Designing a minibinder against methylglyoxal synthase

The surface this binder covers on Thalassospira methylglyoxal synthase consists of several helices and a loop at the end of the chain, with hydrophobic side chains lying among charged ones. The 89-residue minibinder lays its strands across the helices and pairs its first strand with the loop's backbone.

Target sequence: MVLSVGVVAHDRRKREMADWLEKHKDVFANMRIFATGNTGRVLQERFTELDVHPLKSGPFGGDQQLGSMIAHGELQAMFFFTDPMTPQPHDVDVRALIRLANMYEVPIACNQSTADLLISNPKFEEICEQYRDHSPEQVFADYSNRKV

Starting binder sequence: SDEEKKYFKKKLKEFFKELDEKYGILKGKGQEYIDEVVENSKDGDVVVIEDDNIKIYFLKDGDIFIIVVFDKKGKLLMLLLVTNPKKNQ

The two are predicted to dock like this:
């Protein structure tokens, strides 16, 4: 089975995320990696042996691309390397993505220590696959509480 | 806030315009749906609008607004994620 994972990093965290991928490249060797903006292109150039798929930058629709993948069951986990010190309005805003991922039970990590816990778990791929096959509409239908 | 509602209504008008251009489905009800959802939704509500050809789900949660449109077979047609930029500070 091939897992598809999303990686998102704010500008100050991009080197840390790349170093983290390098440290764990054996884990990621059999995955497809989707990354927004220039991060995707930089990772693709740095890791020629990994399957990196650049997406649009967040302001130009990268967030919508990731959201669509979550809703279609095409993204099995997400790793966010966000800047905890200062919000930056022009960076990818991950709050809506996190909300959507939670509705679809997509594993998410919002810092490096949680990311390490997820990928070091020998059941990581099994658990991701367990939640993969949901009907996109049924998730929203199950949460609906008003009809107009 | 009134400013927040105005921002969300603008984003929804743009989204519904694109939806109608692609699929021709709103039949003049788009503004009514926008007003209902923006004025009357509570945080955590998931509102469904169903017509003959599509279902639309709206979710509001603080400064986040998520809209998904499915056809009657459950295929996702369009999705919009909205975050109010003035709340990022």
């Amino acid at each position: 089975m091939v897992l598809s994972v999303g990686v998102v990093a704010h500008d100050r965290r991009k080197r840390e995320m790349a170093d983290w991928l390098e440290k764990h490249k054996d884990v990621f060797a059999n995955m497809r990696i989707f990354a927004t903006g220039n991060t995707g292109r930089v990772l693709q150039e740095r890791f020629t042996e990994l399957d990196v798929h650049p997406l649009k930058s967040g302001p130009f629709g990268g967030d919508q691309q990731l959201g669509s993948m979550i809703a279609h069951g095409e993204l099995q986990a997400m790793f966010f390397f966000t800047d905890p010190m200062t919000p930056q309005p022009h960076d990818v805003d991950v709050r809506a993505l996190i909300r959507l991922a939670n509705m679809y039970e997509v594993p998410i990590a919002c810092n490096q220590s949680t990311a390490d816990l997820l990928i070091s778990n020998p059941k990581f791929e099994e658990i991701c696959e367990q939640y993969r096959d949901h009907s996109p509409e049924q998730v929203f239908a199950d949460y609906s509480n008003r009809k107009v | 806030s009134d400013e927040e509602k105005k921002y969300f209504k603008k984003k929804l008008k743009e989204f519904f315009k694109e939806l109608d251009e692609k699929y021709g489905i709103l039949k003049g009800k788009g503004q009514e749906y926008i007003d209902e959802v923006v004025e009357n939704s509570k945080d955590g509500d998931v509102v469904v609008i169903e017509d003959d050809n599509i279902k639309i789900y709206f979710l509001k949660d603080g400064d986040i607004f998520i809209i998904v449109v499915f056809d009657k077979k459950g295929k996702l047609l369009m999705l919009l994620l909205v975050t109010n930029p003035k709340k990022n500070q």

All structures and outcomes here are computed, reflecting predicted interface quality with no experiment behind them. Each trial mutates the best design so far, called the incumbent, and is compared with it.

Trial 1. What does F70→L do on the binder's third strand? Prediction: It is expected to reduce affinity. Leucine touches target P136 and E137, as phenylalanine does, so the local contacts do not explain the drop. Farther away, binder E36 loses its salt bridge to target R146, and binder D45 its hydrogen bond to target N145.

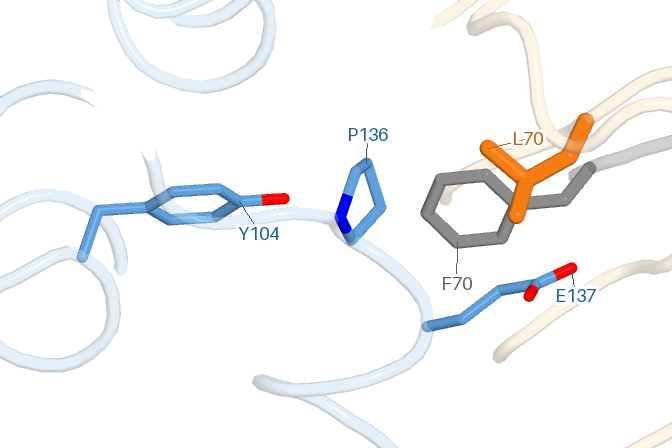
F70→L beside target Y104, P136 and E137, with the old side chain gray, the new one orange and target residues blue. In every panel, a dashed line is a polar contact in that particular model; the text goes by what most predictions agree on, which may be fewer bonds.

Trial 2. What if F70→G removes that side chain? Prediction: The variant is a poorer predicted binder. Glycine gives up the ring's contacts with target P136 and E137. Binder Y57 and V68 now reach P136, apparently without making up the difference.

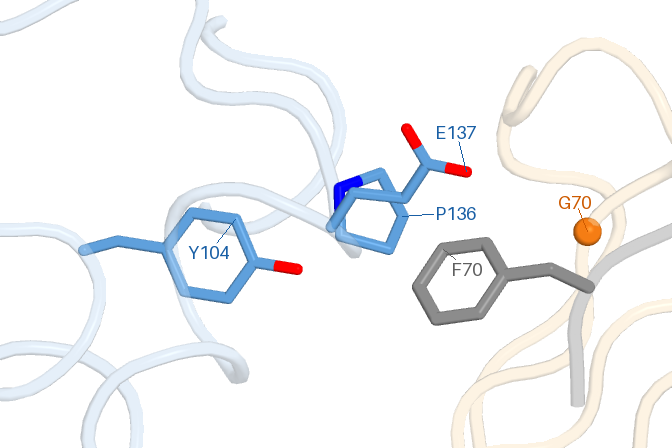
F70→G with target Y104, P136 and E137.

Trial 3. How do L59→Y, D61→A and L81→Y fare together? Prediction: The design is far less likely to bind, by the model. No reliable pose emerges. In the incumbent, binder L59 and D61 meet target R99, while binder L81 nestles against target Q64, A96 and L97. Lost charge or crowding by tyrosine could be responsible.

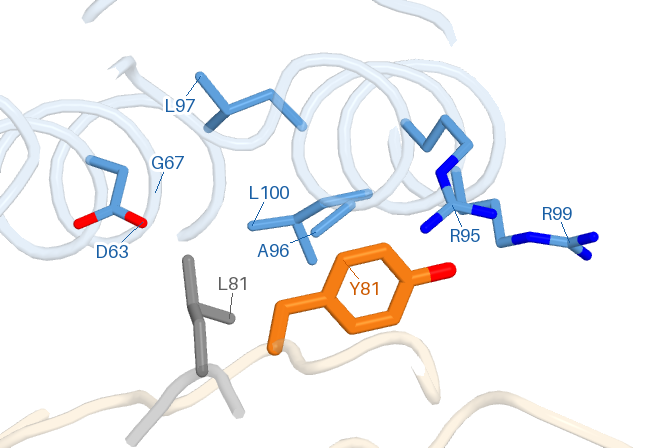
L81→Y among target residues including A96, L97 and L100.

Trial 4. What about D61→T alone, on the second strand? Prediction: Predicted affinity decreases. Threonine still touches target R99, but a hydrogen bond replaces the salt bridge, suggesting that this arginine prefers a negatively charged partner.

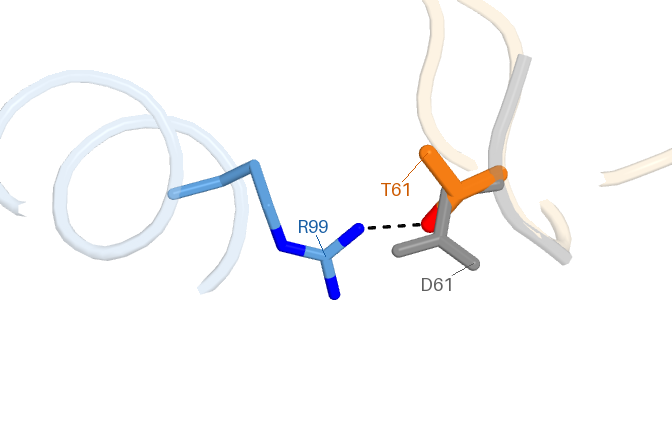
D61→T next to target R99.

Trial 5. What follows from G44→S, F70→I and N84→D? Prediction: The combination is inferior by the score. The binder shifts, and isoleucine does not keep the ring's hold on target P136 and E137. Neither new loop residue, S44 or D84, makes a lasting contact, and the mutations' effects cannot be separated.

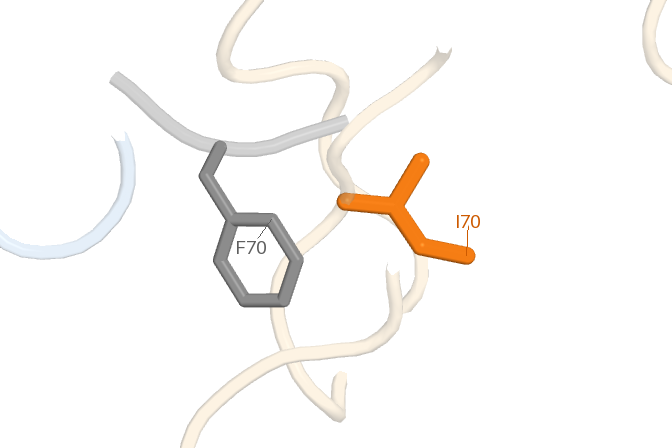
F70→I, with the old binder overlaid on the new pose and no target residue near enough to draw.

Trial 6. How does the loop mutation L76→E play out? Prediction: The variant is less likely to bind, by the model. Glutamate keeps leucine's contact with target H72 and adds hydrogen bonds to target S68 and H72, but contacts with the target's terminal loop disappear. New hydrogen bonds may not repay the cost of drawing a charge out of water.

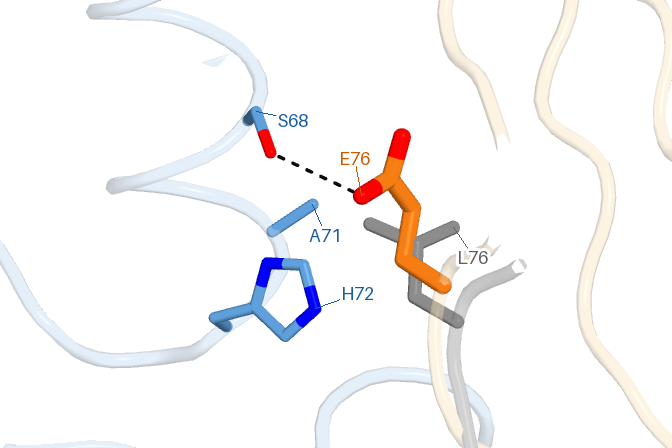
L76→E with target S68, A71 and H72.

Trial 7. What happens with V47→I, D63→V and L76→K? Prediction: Predicted affinity decreases sharply. The model cannot place the binder with confidence. Valine cannot form binder D63's salt bridge to target R95, which may matter, though the other mutations also alter residues that touch target R146, V148 and H72.

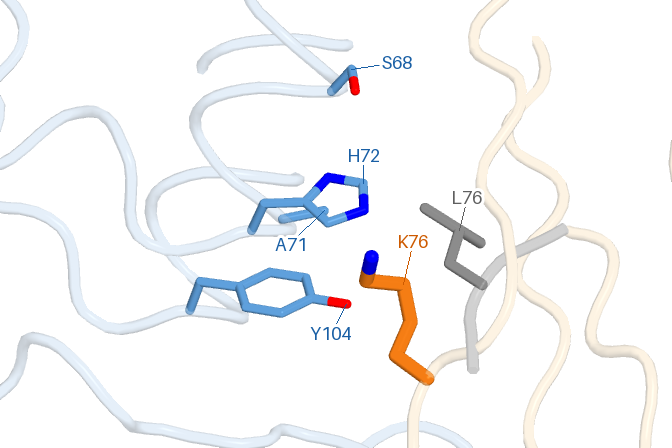
L76→K with target S68, A71, H72 and Y104.

Trial 8. Where do F70→H, G74→A and N88→Y lead? Prediction: Together they are expected to reduce affinity. Histidine only grazes target P136, alanine makes no steady contact, and tyrosine loses binder N88's hydrogen bond to target R95. Any of these could contribute.

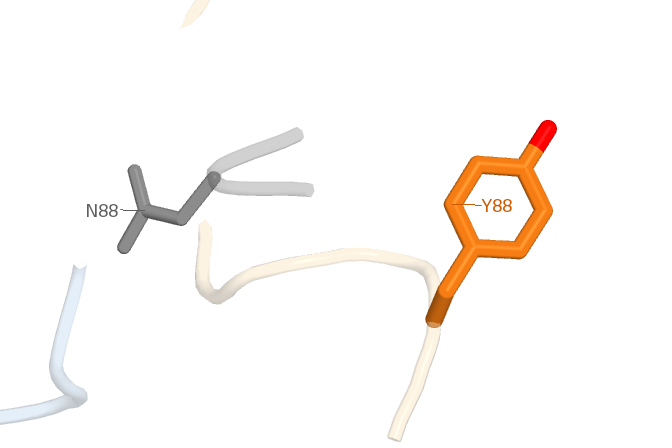
N88→Y, with the old binder overlaid on the new pose and no target residue within drawing range.

Trial 9. What does T83→N do on the fourth strand? Prediction: Predicted affinity increases. Threonine simply rests against target D93, whereas asparagine hydrogen-bonds to the backbone of target D93 and A96 and touches R95. Neighboring binder N84 gains a backbone hydrogen bond with that arginine. The amide seems well placed to satisfy exposed backbone groups, and this design becomes the incumbent.

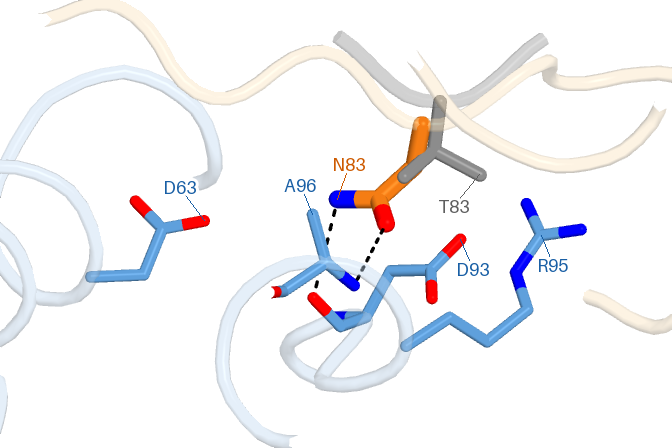
T83→N with target D63, D93, R95 and A96.

Trial 10. How does the incumbent respond to F70→K? Prediction: It becomes a far poorer predicted binder. Lysine might seem a natural partner for target E137, yet no trustworthy pose results. Taken with the earlier substitutions, this suggests that the surface at target P136 and E137 favors a broad hydrophobic ring.

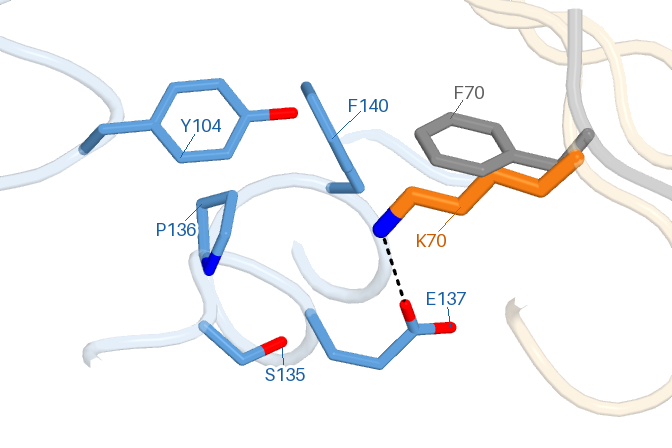
F70→K with target Y104, S135, P136, E137 and F140.

Trial 11. What comes of E36→Q, L59→F and L81→F? Prediction: The trio is far inferior by the score. Glutamine, on the binder's second helix, loses the salt bridge to target R146. Binder F59 trades target M103 for R99 and Y143, and binder F81 adds target D63 and L100. Hydrogen bonds to the terminal loop also vanish, so the extra bulk may compromise the fit elsewhere.

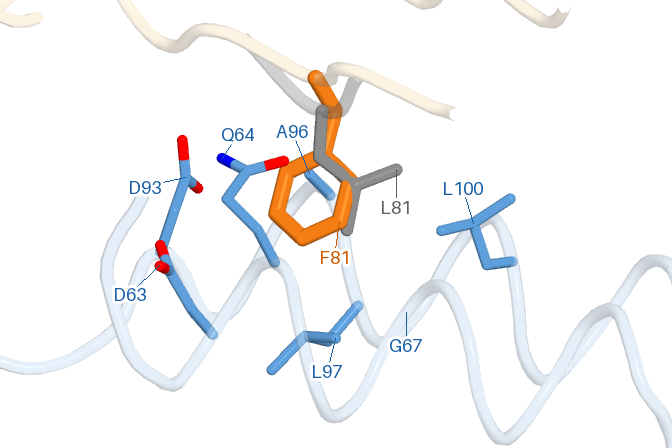
L81→F among target residues including D63, Q64, A96, L97 and L100.

Trial 12. What is the effect of V68→M, L76→I and N83→K? Prediction: They are expected to reduce affinity greatly. The pose moves, and methionine and isoleucine broaden their contacts. Lysine forms a salt bridge with target D93, but gives up asparagine's hydrogen bonds to the backbone and sits near the positive target R95, a plausible penalty.

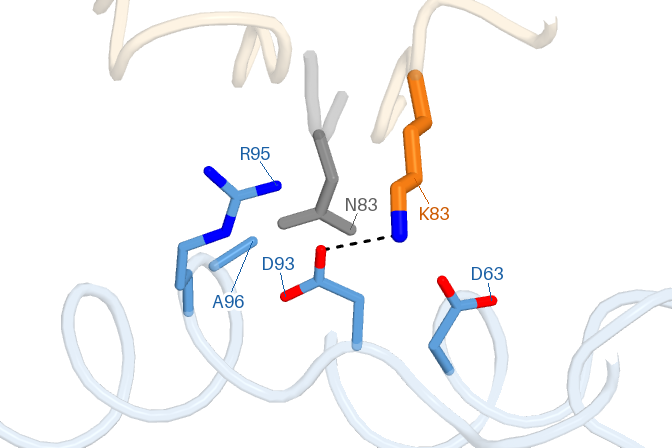
N83→K with target D63, D93, R95 and A96.

Trial 13. How do I25→L, D51→K and V68→E compare? Prediction: The result is a better predicted binder. Binder positions 25 and 51 have no steady target contact before or after. On the third strand, glutamate keeps valine's contact with target F140 and reaches target Y104 with a hydrogen bond. That is a plausible source of the gain, though it is not isolated. Binder E36's salt bridge is lost, so it appears dispensable. All three mutations carry forward alongside N83.

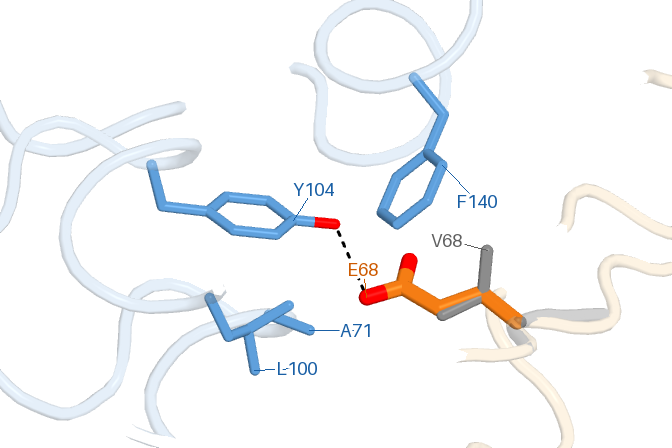
V68→E with target A71, L100, Y104 and F140.

Trial 14. What do I49→T, F70→L and L79→D bring? Prediction: The design is much less likely to bind, by the model. There is no dependable pose to inspect. Binder I49 only brushes target V148 in the incumbent, but binder L79 lies against target G67 and S68, where burying aspartate could be costly. Losing the F70 ring may add to that.

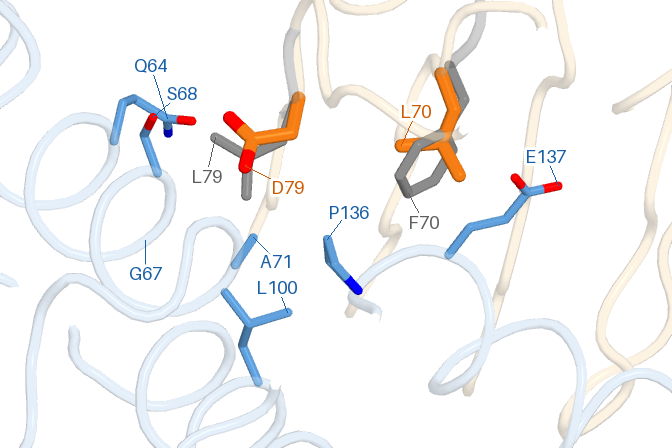
L79→D and F70→L overlaid on the earlier design's pose, near target G67, S68, P136 and E137.

Trial 15. What about E50→G, K55→I and L76→I? Prediction: Predicted affinity decreases steeply. The binder's placement becomes uncertain. The mutations remove the charges that pair binder E50 with target K147 and binder K55 with target E137, a possible cause, though reshaping the contact with target A71 and H72 may also matter.

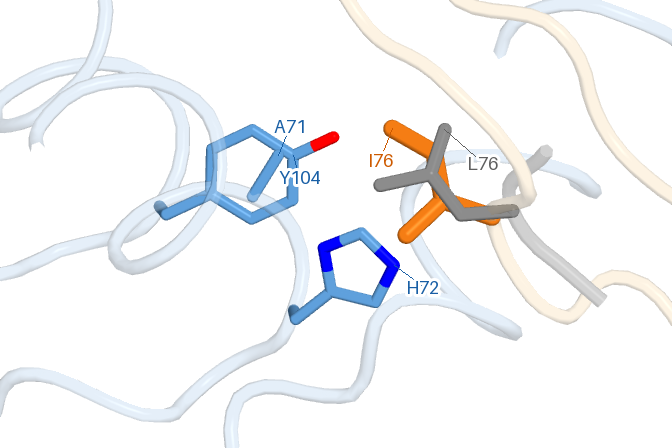
L76→I with target A71, H72 and Y104.

Trial 16. How does N84→A, just past the fourth strand, fare? Prediction: It is markedly inferior by the score. The backbone hydrogen bond between this position and target R95 disappears, as do hydrogen bonds from binder D63 and N83 to the same arginine. N84 appears to support a whole local network.

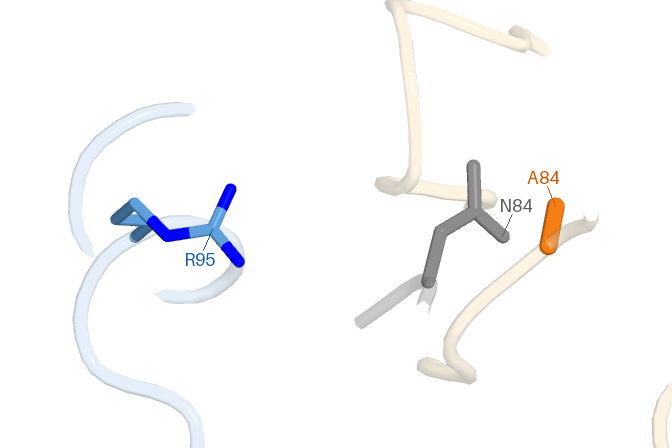
N84→A beside target R95.

Trial 17. What results from D61→N, L80→F and N83→E? Prediction: The variant is a much poorer predicted binder. No convincing complex is modelled. Binder D61 loses the charge that pairs with target R99, and binder N83 the amide that bonds to the target backbone. Either could matter, as could added bulk at binder position 80, which previously just skims target Q64.

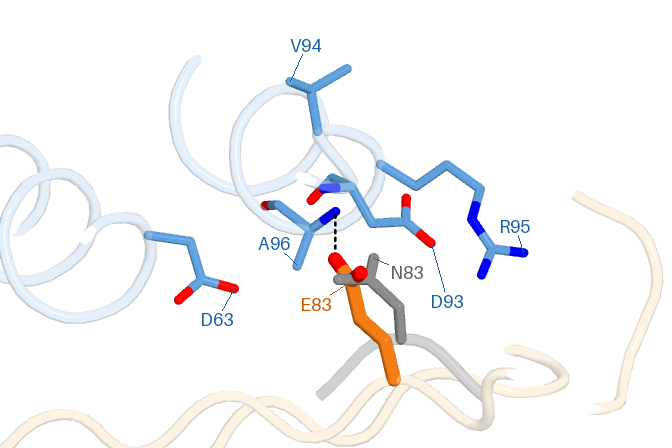
N83→E with target D63, D93, V94, R95 and A96.

Trial 18. Where do F58→Y, D63→N and L81→M leave the design? Prediction: They are expected to reduce affinity substantially. Tyrosine hardly reaches target F140, while methionine spreads onto target D63, G67 and A96 but leaves L100. Binder N63 loses aspartate's salt bridge to target R95, and binder N83 its bond to that residue's backbone, again hinting that this network matters.

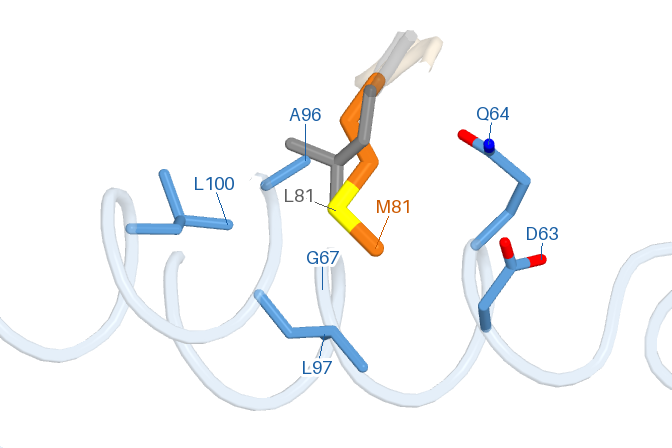
L81→M with target D63, Q64, G67, A96, L97 and L100.

Trial 19. What does L79→G do on the fourth strand? Prediction: Predicted affinity decreases greatly. Glycine cannot cover target G67 and S68, and binder E68 also loses its hold on target Y104. Leucine probably both fills space against the helix and steadies neighboring contacts.

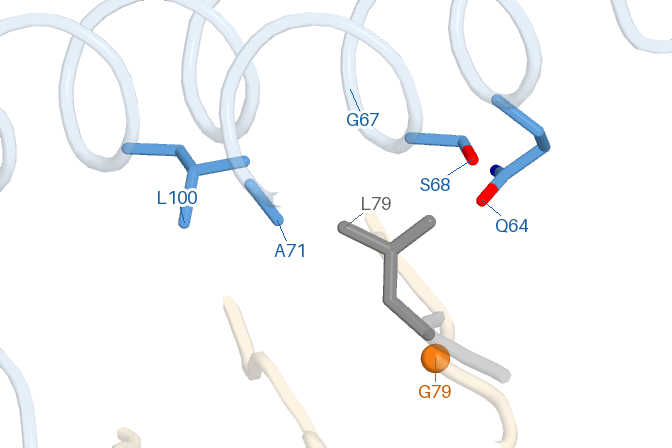
L79→G with target Q64, G67, S68, A71 and L100.

The best design overall comes from trial 13. It carries I25→L, D51→K, V68→E and T83→N, and is a far better predicted binder than the start, with a confidently modelled interface.

Final binder sequence: SDEEKKYFKKKLKEFFKELDEKYGLLKGKGQEYIDEVVENSKDGDVVVIEKDNIKIYFLKDGDIFIIEVFDKKGKLLMLLLVNNPKKNQ

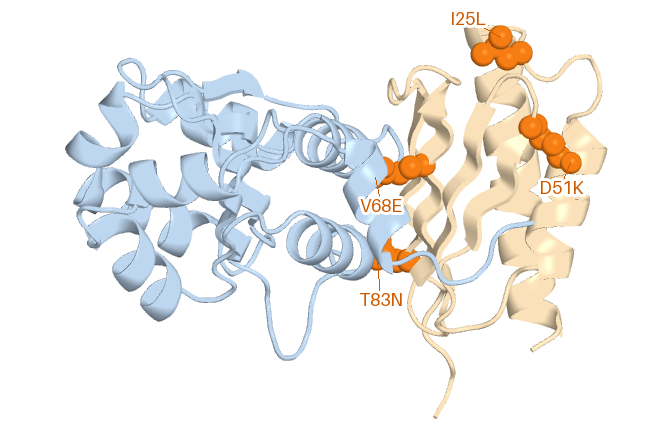
The final complex, with the target pale blue, the binder pale orange and side chains that differ from the start as orange spheres.

The predictions favor a binder whose V46 and V48 pair with the backbone of the target's terminal loop, and whose largely hydrophobic face covers the helices. That means binder Y57 and I66 against target F140, phenylalanine at 70 against target P136 and E137, and leucines at 76, 79 and 81 along the helix from target Q64 to H72.

Around that face, they favor well-matched polar groups: binder D63, N83 and N84 gathered at target R95, aspartate at 61 for target R99, and probably glutamate at 68 for target Y104. Binder E50 and K55 supply opposite charges for target K147 and E137, though their value is not tested separately.

The predictions argue against replacing binder F70, stripping the side chain from L79, putting a charge at 76 or 83, or disturbing the network at target R95. Added contacts at one position can come with losses elsewhere, so each mutation needs judging across the whole interface.